The site on bacterial small ribosomal subunit protein bS20 posed a problem of mixed chemistry. Its helices and short terminal loop set arginines and lysines among glutamates, serines and nonpolar side chains, and an antibody Fv had to accommodate them all. All structures and changes in binding described here came from computation, not measurement.

Target sequence: MPHIPVHPSAEKRHRQSEKRYAHNHAIKSRAHTAVKQALEAIGGTDRAAAELAMREAEKVLSKAASKGTIPRNTVSRRISRIAIRFHKAHGAAEA

Starting Fv: VH: EVQLLESGGGLVQPGGSLRLSCAASGFTFSIHSMSWVRQAPGKGLELVSDIGGKGVPDATYYSDSVKDRFTISRDDSKNTLYLQMNSLRAEDTAVYYCTVNRFLVIAYWGQGTLVTVSS VL: DIQLTQSPSSLSASVGDRVTITCRASQSIDDDGVNDLHWYQQKPGKAPKLLIYRVPYLQSGVPSRFSGSGSGTDFTLTISSLQPEDFATYYCQHFTLSSSTFGGGTKVEIK

Here is the predicted structure of the unmutated complex.
Amino acid sequence: MPHIPVHPSAEKRHRQSEKRYAHNHAIKSRAHTAVKQALEAIGGTDRAAAELAMREAEKVLSKAASKGTIPRNTVSRRISRIAIRFHKAHGAAEA
Amino acid sequence: EVQLLESGGGLVQPGGSLRLSCAASGFTFSIHSMSWVRQAPGKGLELVSDIGGKGVPDATYYSDSVKDRFTISRDDSKNTLYLQMNSLRAEDTAVYYCTVNRFLVIAYWGQGTLVTVSS
Amino acid sequence: DIQLTQSPSSLSASVGDRVTITCRASQSIDDDGVNDLHWYQQKPGKAPKLLIYRVPYLQSGVPSRFSGSGSGTDFTLTISSLQPEDFATYYCQHFTLSSSTFGGGTKVEIK
Repeated sequence: MPHIPVHPSAEKRHRQSEKRYAHNHAIKSRAHTAVKQALEAIGGTDRAAAELAMREAEKVLSKAASKGTIPRNTVSRRISRIAIRFHKAHGAAEA
Repeated sequence: EVQLLESGGGLVQPGGSLRLSCAASGFTFSIHSMSWVRQAPGKGLELVSDIGGKGVPDATYYSDSVKDRFTISRDDSKNTLYLQMNSLRAEDTAVYYCTVNRFLVIAYWGQGTLVTVSS
Repeated sequence: DIQLTQSPSSLSASVGDRVTITCRASQSIDDDGVNDLHWYQQKPGKAPKLLIYRVPYLQSGVPSRFSGSGSGTDFTLTISSLQPEDFATYYCQHFTLSSSTFGGGTKVEIK
């Protein structure tokens, strides 16, 4: 991915770029997994498990938005779609 | 049941400071985002500030009307939400509501605490 | 930012009447069939209470005489048969990670 010259300051920027890339990839990967797990749980019959998985997805997605890894509007859309799918399968979320 | 109890309101002079508190119970406090919403006398609702839950500690939002003057914070060990209000102005006079957000919806509201900014 | 305009600002109606309140957004808030538009009821001297979330979904415990509809820029809250306890001010809200805006409110008075 990054193509770094062998100049000392360029080497430092390269190392920082690699760390940032790995960090962002980990956040995106965790967000993808959490969304998948929420959708799987929503498709099941256990309402409490589905609600817990949905809350975990909200947390992970919100973190990705806070870190700037996923755009805020994209995160908001994902949270809203998961919430609607939960409602269709299990009715209004309980407190 | 979800309960939110605001305190710390009162009369303060322009330029003064107040700290609002919201004691929460009946839900897992640490995982929910929370907000302060205000309502000036005889007026509508305005979102003041929002703060993320555990795992999203840097996710704060401030309306332009309060940015740089107000600070939202939370203490998960005490199940308490705070609003530090500095450099208060007459237009900050309002009832301030503590709210619990679920899935980007304001699900529950406290009863509010009145802040009056007047000389 | 998105502005929400409610109309009417106030109305008077009799018990049993069908009441319709509108909320118009300054730009479309429909995102792939999902409406991030919510309705709240505030009775005099009380805190607001959630009625409808992400139109048209009814919050748990809210009577079925309340319903929400609409998409894009035009949304409505309908009370199919007004009851004495529905005397209140009603607010719409658009709420995302990027913005939160309330409508100006609609006061419903019982004749």

Numbering runs sequentially along each chain. Binder residues are marked heavy or light, and all others belong to the target. The parent is the best design so far, initially the starting Fv.

## Trial 1: CDR-H2 and CDR-L2

With aspartate in place of heavy Gly55, tyrosine in place of heavy Val56 and asparagine in place of light Arg54, the design was predicted to bind far more weakly. In the parent, heavy Gly55 grazed Lys63, heavy Val56 rested against Ser62 and Lys63, and light Arg54 hydrogen-bonded to Ser80 while lying against Ile84. The variant could not be placed reliably, and no single change could be blamed.

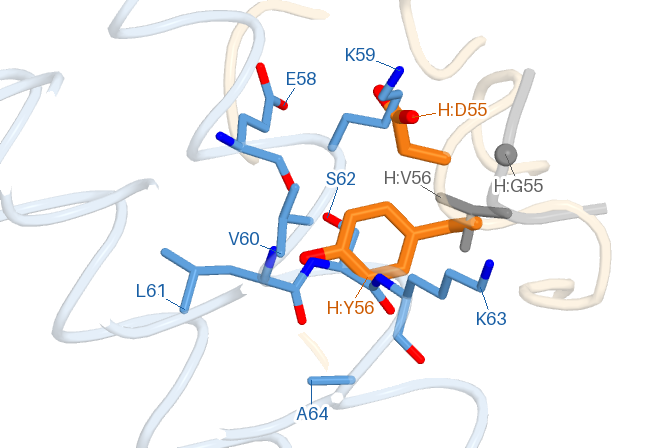
Heavy Val56 to tyrosine and Gly55 to aspartate, overlaid on the earlier pose beside target Glu58 to Ala64, with old side chains gray, new ones orange and the target blue. Each close-up shows one of several predicted models, with close polar atoms joined by dashes; a bond that most other predictions lack is treated as absent in the text.

## Trial 2: CDR-L1

Asparagine in place of light Asp36 raised predicted affinity. Both side chains hydrogen-bonded to Ser80, so the contacts did not explain the gain, though a neutral amide may have been cheaper to bury than a carboxylate. This design became the parent.

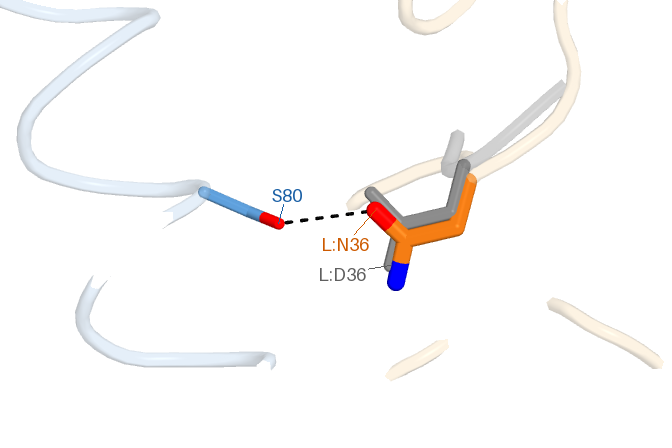
Light Asp36 to asparagine, with target Ser80.

## Trial 3: CDR-H2

Glutamate in place of heavy Pro57 left predicted affinity about the same. Neither residue touched the target steadily, and neighboring heavy Val56 lost its contact with Ser62 at no evident cost. The parent was kept.

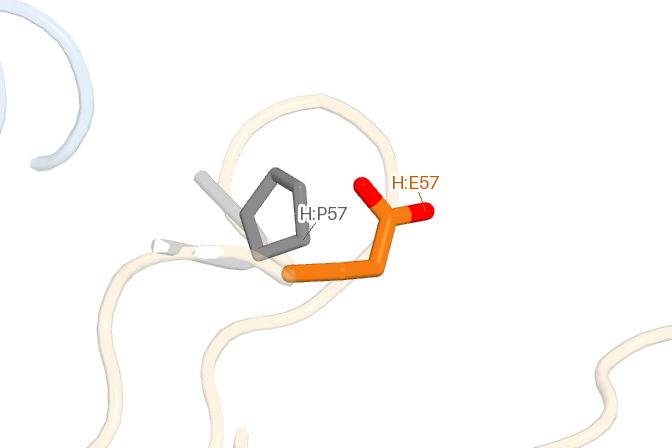
Heavy Pro57 to glutamate, with no target residue near enough to draw.

## Trial 4: CDR-L2

Asparagine in place of light Tyr57 gave a poorer predicted binder. The ring had lain against Ile84, His87 and Lys88, whereas asparagine only brushed the first two, and light Val34 also lost Ile84. New heavy-chain contacts with Arg55, Ser66 and Ala83 did not compensate, suggesting that nonpolar cover over Ile84 mattered.

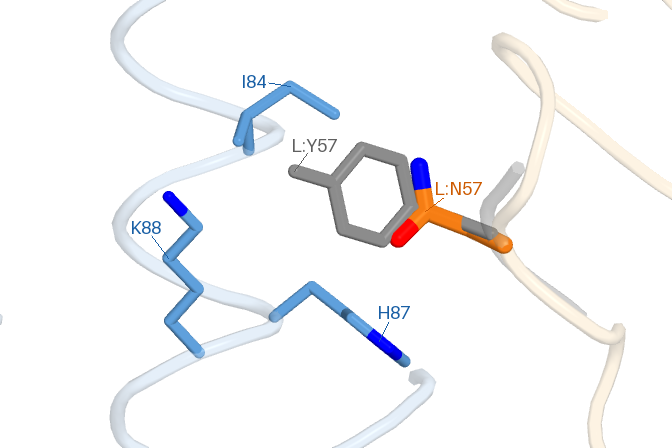
Light Tyr57 to asparagine, with target Ile84, His87 and Lys88.

## Trial 5: CDR-H3 and the light framework

Arginine in place of heavy Leu104, together with leucine in place of light Tyr53, was computed to be strongly unfavorable. Heavy Leu104 had nestled against Ser76 and Ile79, and light Tyr53 had hydrogen-bonded to His87. No dependable binding mode emerged. Either a charge on a nonpolar patch or the missing hydroxyl could have been responsible.

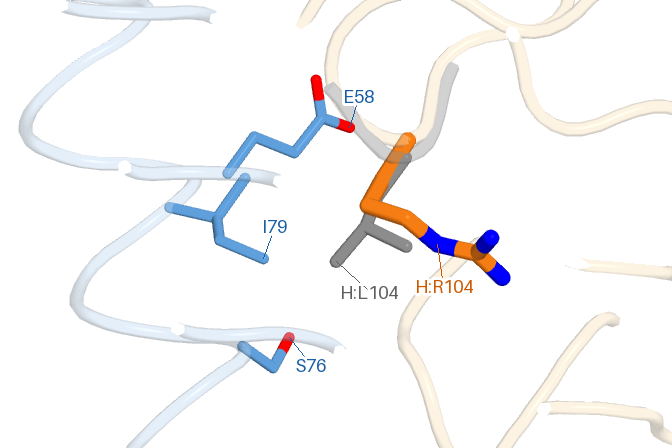
Heavy Leu104 to arginine, with target Glu58, Ser76 and Ile79.

## Trial 6: CDR-H3 and CDR-L3

Histidine in place of heavy Phe103, phenylalanine in place of heavy Tyr108 and tryptophan in place of light Thr96 made a design far inferior by the score. Heavy Phe103 had lain across Met54, Arg55 and Glu58, heavy Tyr108 had hydrogen-bonded to the Ala95 backbone, and light Thr96 had skimmed Ser76. The variant's placement was uncertain, so the effects of a more polar ring, a lost hydroxyl and added bulk could not be separated.

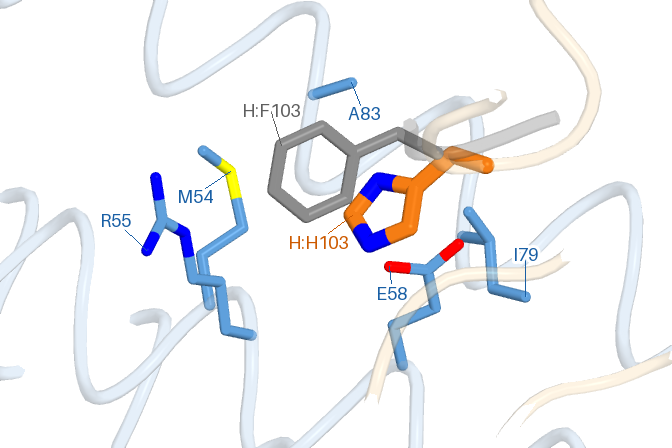
Heavy Phe103 to histidine, overlaid on the earlier pose, with target Met54, Arg55, Glu58, Ile79 and Ala83.

## Trial 7: CDR-H3

With tyrosine in place of heavy Arg102, predicted affinity fell sharply. The arginine had formed a salt bridge with Glu51 and a hydrogen bond to the Glu94 backbone, while tyrosine only leaned on Ala95. Those polar links between helix and tail apparently outweighed any repulsion from nearby Arg55.

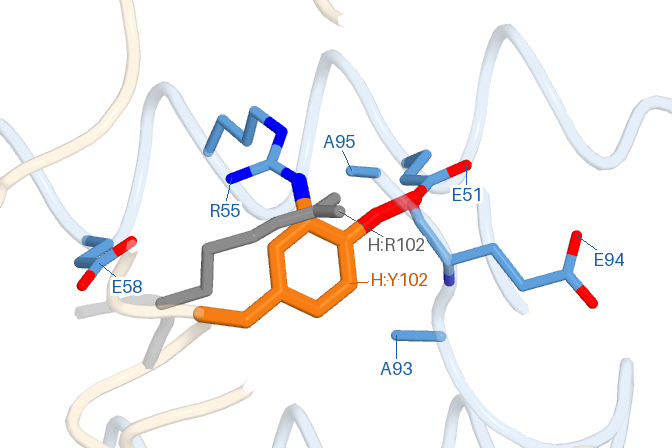
Heavy Arg102 to tyrosine, with target Glu51, Arg55, Glu58 and Ala93 to Ala95.

## Trial 8: CDR-H2

Glutamate in place of heavy Lys54 was computed to be unfavorable. The lysine had no lasting target contact, and the glutamate gained a salt bridge with Lys59, so the contacts did not account for the loss. An exposed ion pair often yields little, because both partners must give up water.

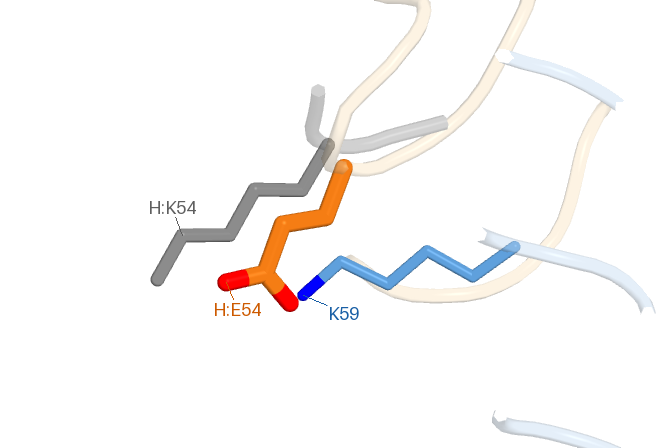
Heavy Lys54 to glutamate, with target Lys59.

## Trial 9: CDR-H3 and CDR-L3

The design with lysine in place of heavy Phe103 and asparagine in place of both heavy Leu104 and light Leu97 was a far poorer predicted binder. The original side chains had covered Met54, Ile79 and Val75 respectively, and light Leu97 also met Arg72. The variant had no trustworthy pose, plausibly because so much nonpolar contact surface turned polar at once.

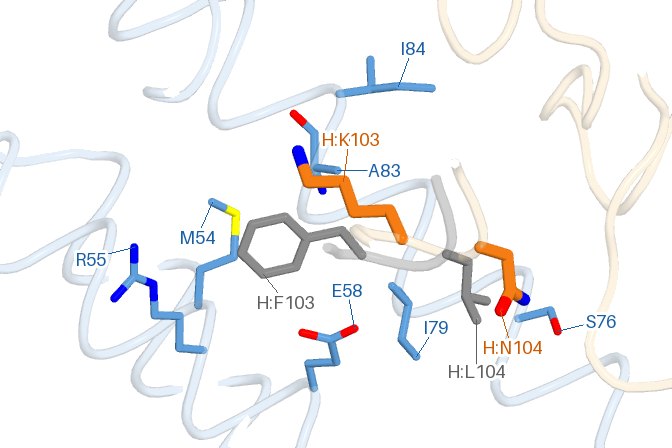
Heavy Phe103 to lysine and Leu104 to asparagine, overlaid on the earlier pose, with target residues including Met54, Glu58, Ser76 and Ile79.

## Trial 10: CDR-L2

Serine in place of light Leu58 was computed to be roughly neutral. Leucine had only grazed His87 and Ala92, and serine still grazed His87, so there seemed little to lose. The parent stood.

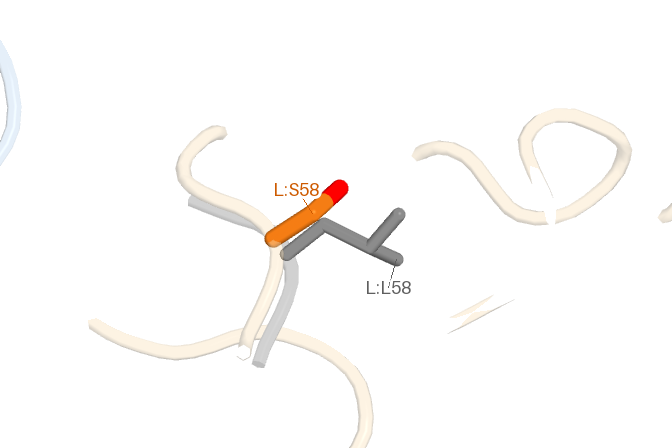
Light Leu58 to serine, with no target residue within drawing range.

## Trial 11: CDR-L1

Isoleucine in place of light Asp31 lowered predicted affinity. The aspartate had paired with Arg77, but isoleucine found no steady partner. Light Asp32 switched from Arg81 to Arg77, and light Tyr57 lost Lys88. The two target arginines seemed to need a carboxylate each.

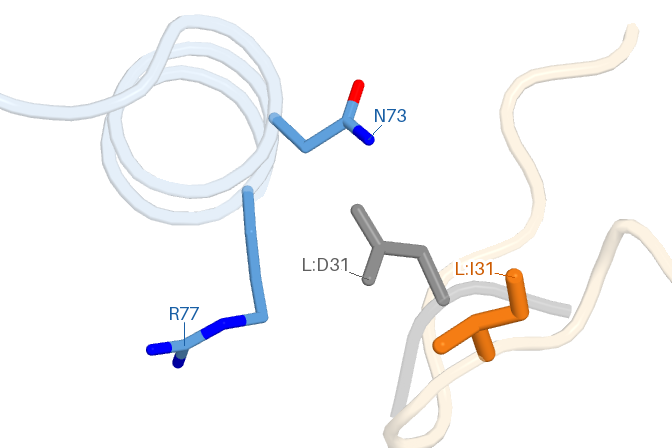
Light Asp31 to isoleucine, with target Asn73 and Arg77.

## Trial 12: CDR-L2

With phenylalanine in place of light Leu58, the design was about level by the score and was not adopted. The ring made the same glancing contacts with His87 and Ala92, while light Val34 slipped off Arg81. Like serine, it suggested a tolerant position at the rim.

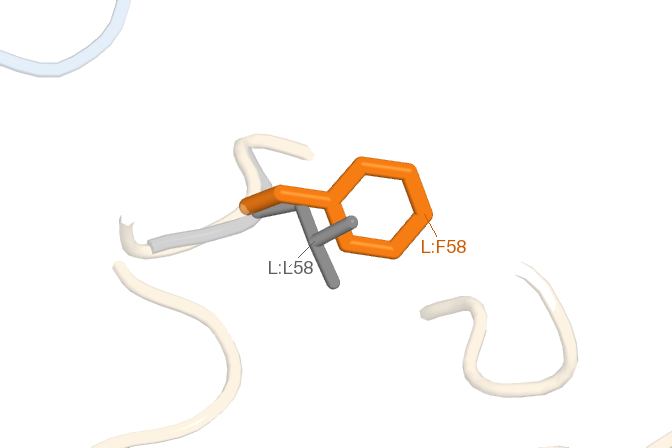
Light Leu58 to phenylalanine, with no target residue close enough to show.

## Trial 13: CDR-L1

Tyrosine in place of light Gly33 and aspartate in place of light Val34 gave a design predicted to bind much more weakly. The glycine had just reached Arg81, and the valine had sat against Arg81 and Ile84. No reliable complex was modelled. The loop may have needed glycine's flexibility, or a carboxylate may have been ill suited to Ile84.

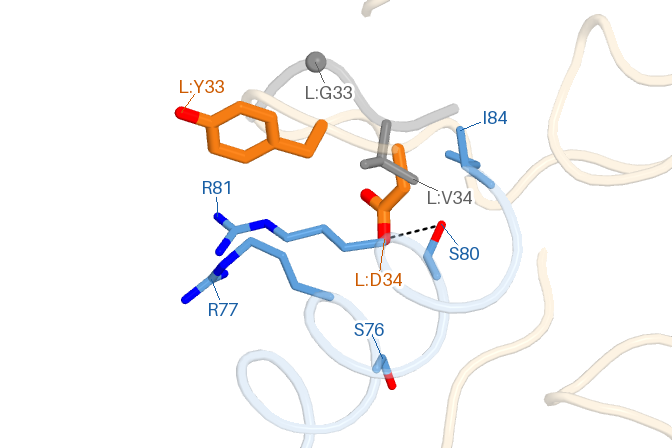
Light Val34 to aspartate and Gly33 to tyrosine, with target residues including Arg77, Arg81 and Ile84.

## Trial 14: CDR-H1 and CDR-H2

Aspartate in place of heavy Ile31, with glutamine in place of heavy Gly53, was computed to be favorable. The aspartate kept isoleucine's contact with Arg55 and added a salt bridge. The glutamine brushed Glu58, Lys59 and Ser62, where glycine had no steady contact, and heavy Phe103 reached Ile79. The charge pairing was a plausible cause, but neither change was tested alone. Both passed into the new parent.

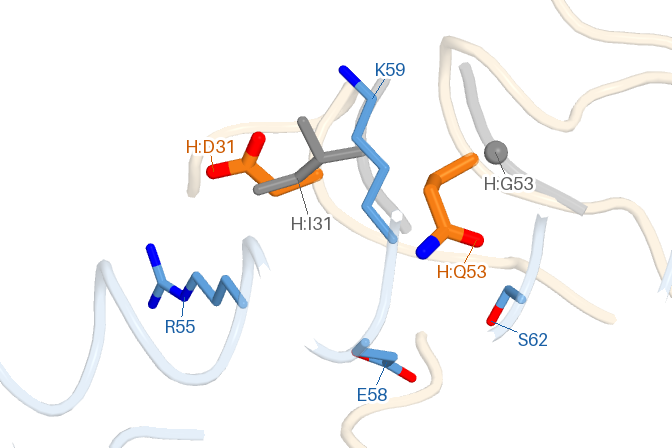
Heavy Ile31 to aspartate and Gly53 to glutamine, with target Arg55, Glu58, Lys59 and Ser62.

## Trial 15: CDR-H2, CDR-L2 and CDR-L3

With glutamate in place of heavy Pro57, leucine in place of light Tyr57 and aspartate in place of light Ser100, the design was predicted to bind more tightly. Leucine kept the contacts with Ile84 and His87 that asparagine had weakened, though it gave up Lys88, and heavy Phe103 lost Ile79. Neither acidic position touched the target steadily before or after, and the glutamate alone had earlier made little difference. The contacts left the gain unexplained, although added negative charge may have suited this basic target. All three changes were carried forward.

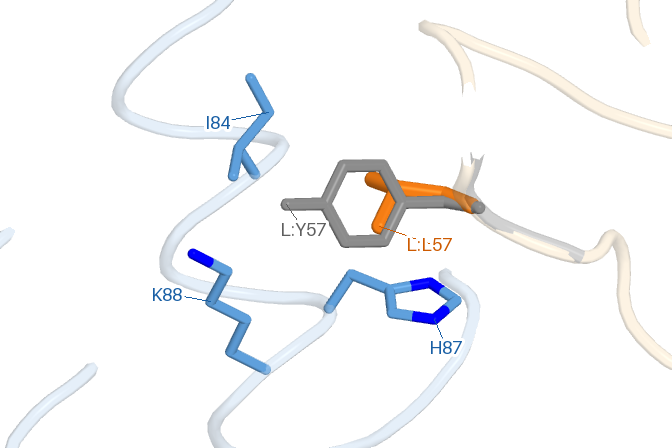
Light Tyr57 to leucine, with target Ile84, His87 and Lys88.

## Trial 16: CDR-L2

Serine in place of light Arg54 and tyrosine in place of light Leu57 sent predicted affinity steeply down. Serine lost the arginine's hydrogen bond to Ser80 and scarcely reached Ile84. Tyrosine regained Lys88, and heavy Phe103 gained Ile79 and Ala83, without rescuing the design. Since earlier parents had carried this tyrosine, losing the arginine was the likelier cause, though it was not isolated.

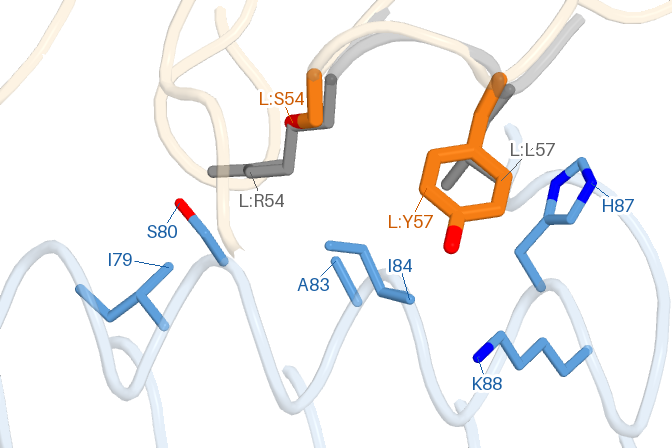
Light Leu57 to tyrosine and Arg54 to serine, with target residues including Ser80, Ile84, His87 and Lys88.

## The final design and the target's preferences

The best design came from trial 15 and was a far better predicted binder than the start, with a confidently modelled interface. It carried heavy Asp31, Gln53 and Glu57, and light Asn36, Leu57 and Asp100.

Final Fv: VH: EVQLLESGGGLVQPGGSLRLSCAASGFTFSDHSMSWVRQAPGKGLELVSDIGQKGVEDATYYSDSVKDRFTISRDDSKNTLYLQMNSLRAEDTAVYYCTVNRFLVIAYWGQGTLVTVSS VL: DIQLTQSPSSLSASVGDRVTITCRASQSIDDDGVNNLHWYQQKPGKAPKLLIYRVPLLQSGVPSRFSGSGSGTDFTLTISSLQPEDFATYYCQHFTLSSDTFGGGTKVEIK

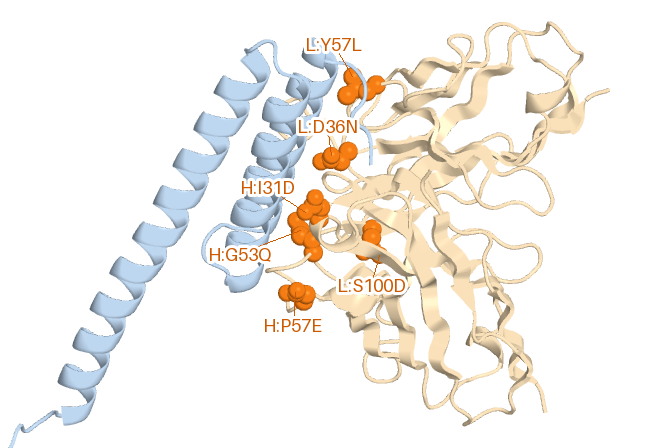
The final complex, with the target pale blue, the binder pale orange and side chains that differ from the start as orange spheres.

The predictions favored well-placed charges: arginine at heavy 102 for Glu51 and the Glu94 backbone, and aspartates at light 31 and 32 for Arg77 and Arg81. Aspartate at heavy 31 appeared to suit Arg55, although their salt bridge was not seen in the final model. At Ser80, they favored a neutral amide at light 36 and probably the long arginine at light 54.

Between these polar links, the predictions favored nonpolar cover, with leucine or tyrosine at light 57 over Ile84 and His87. Heavy Phe103, heavy Leu104, light Leu97 and light Val34 covered Met54, Ile79, Val75 and Ile84, and light Tyr53 bonded to His87, though these were changed only in combinations. Light 58 tolerated both small and large side chains. The predictions argued against putting polar groups on the nonpolar patches, removing the partners of Glu51 or Arg77, and assuming that any new salt bridge, such as the one to Lys59, would help.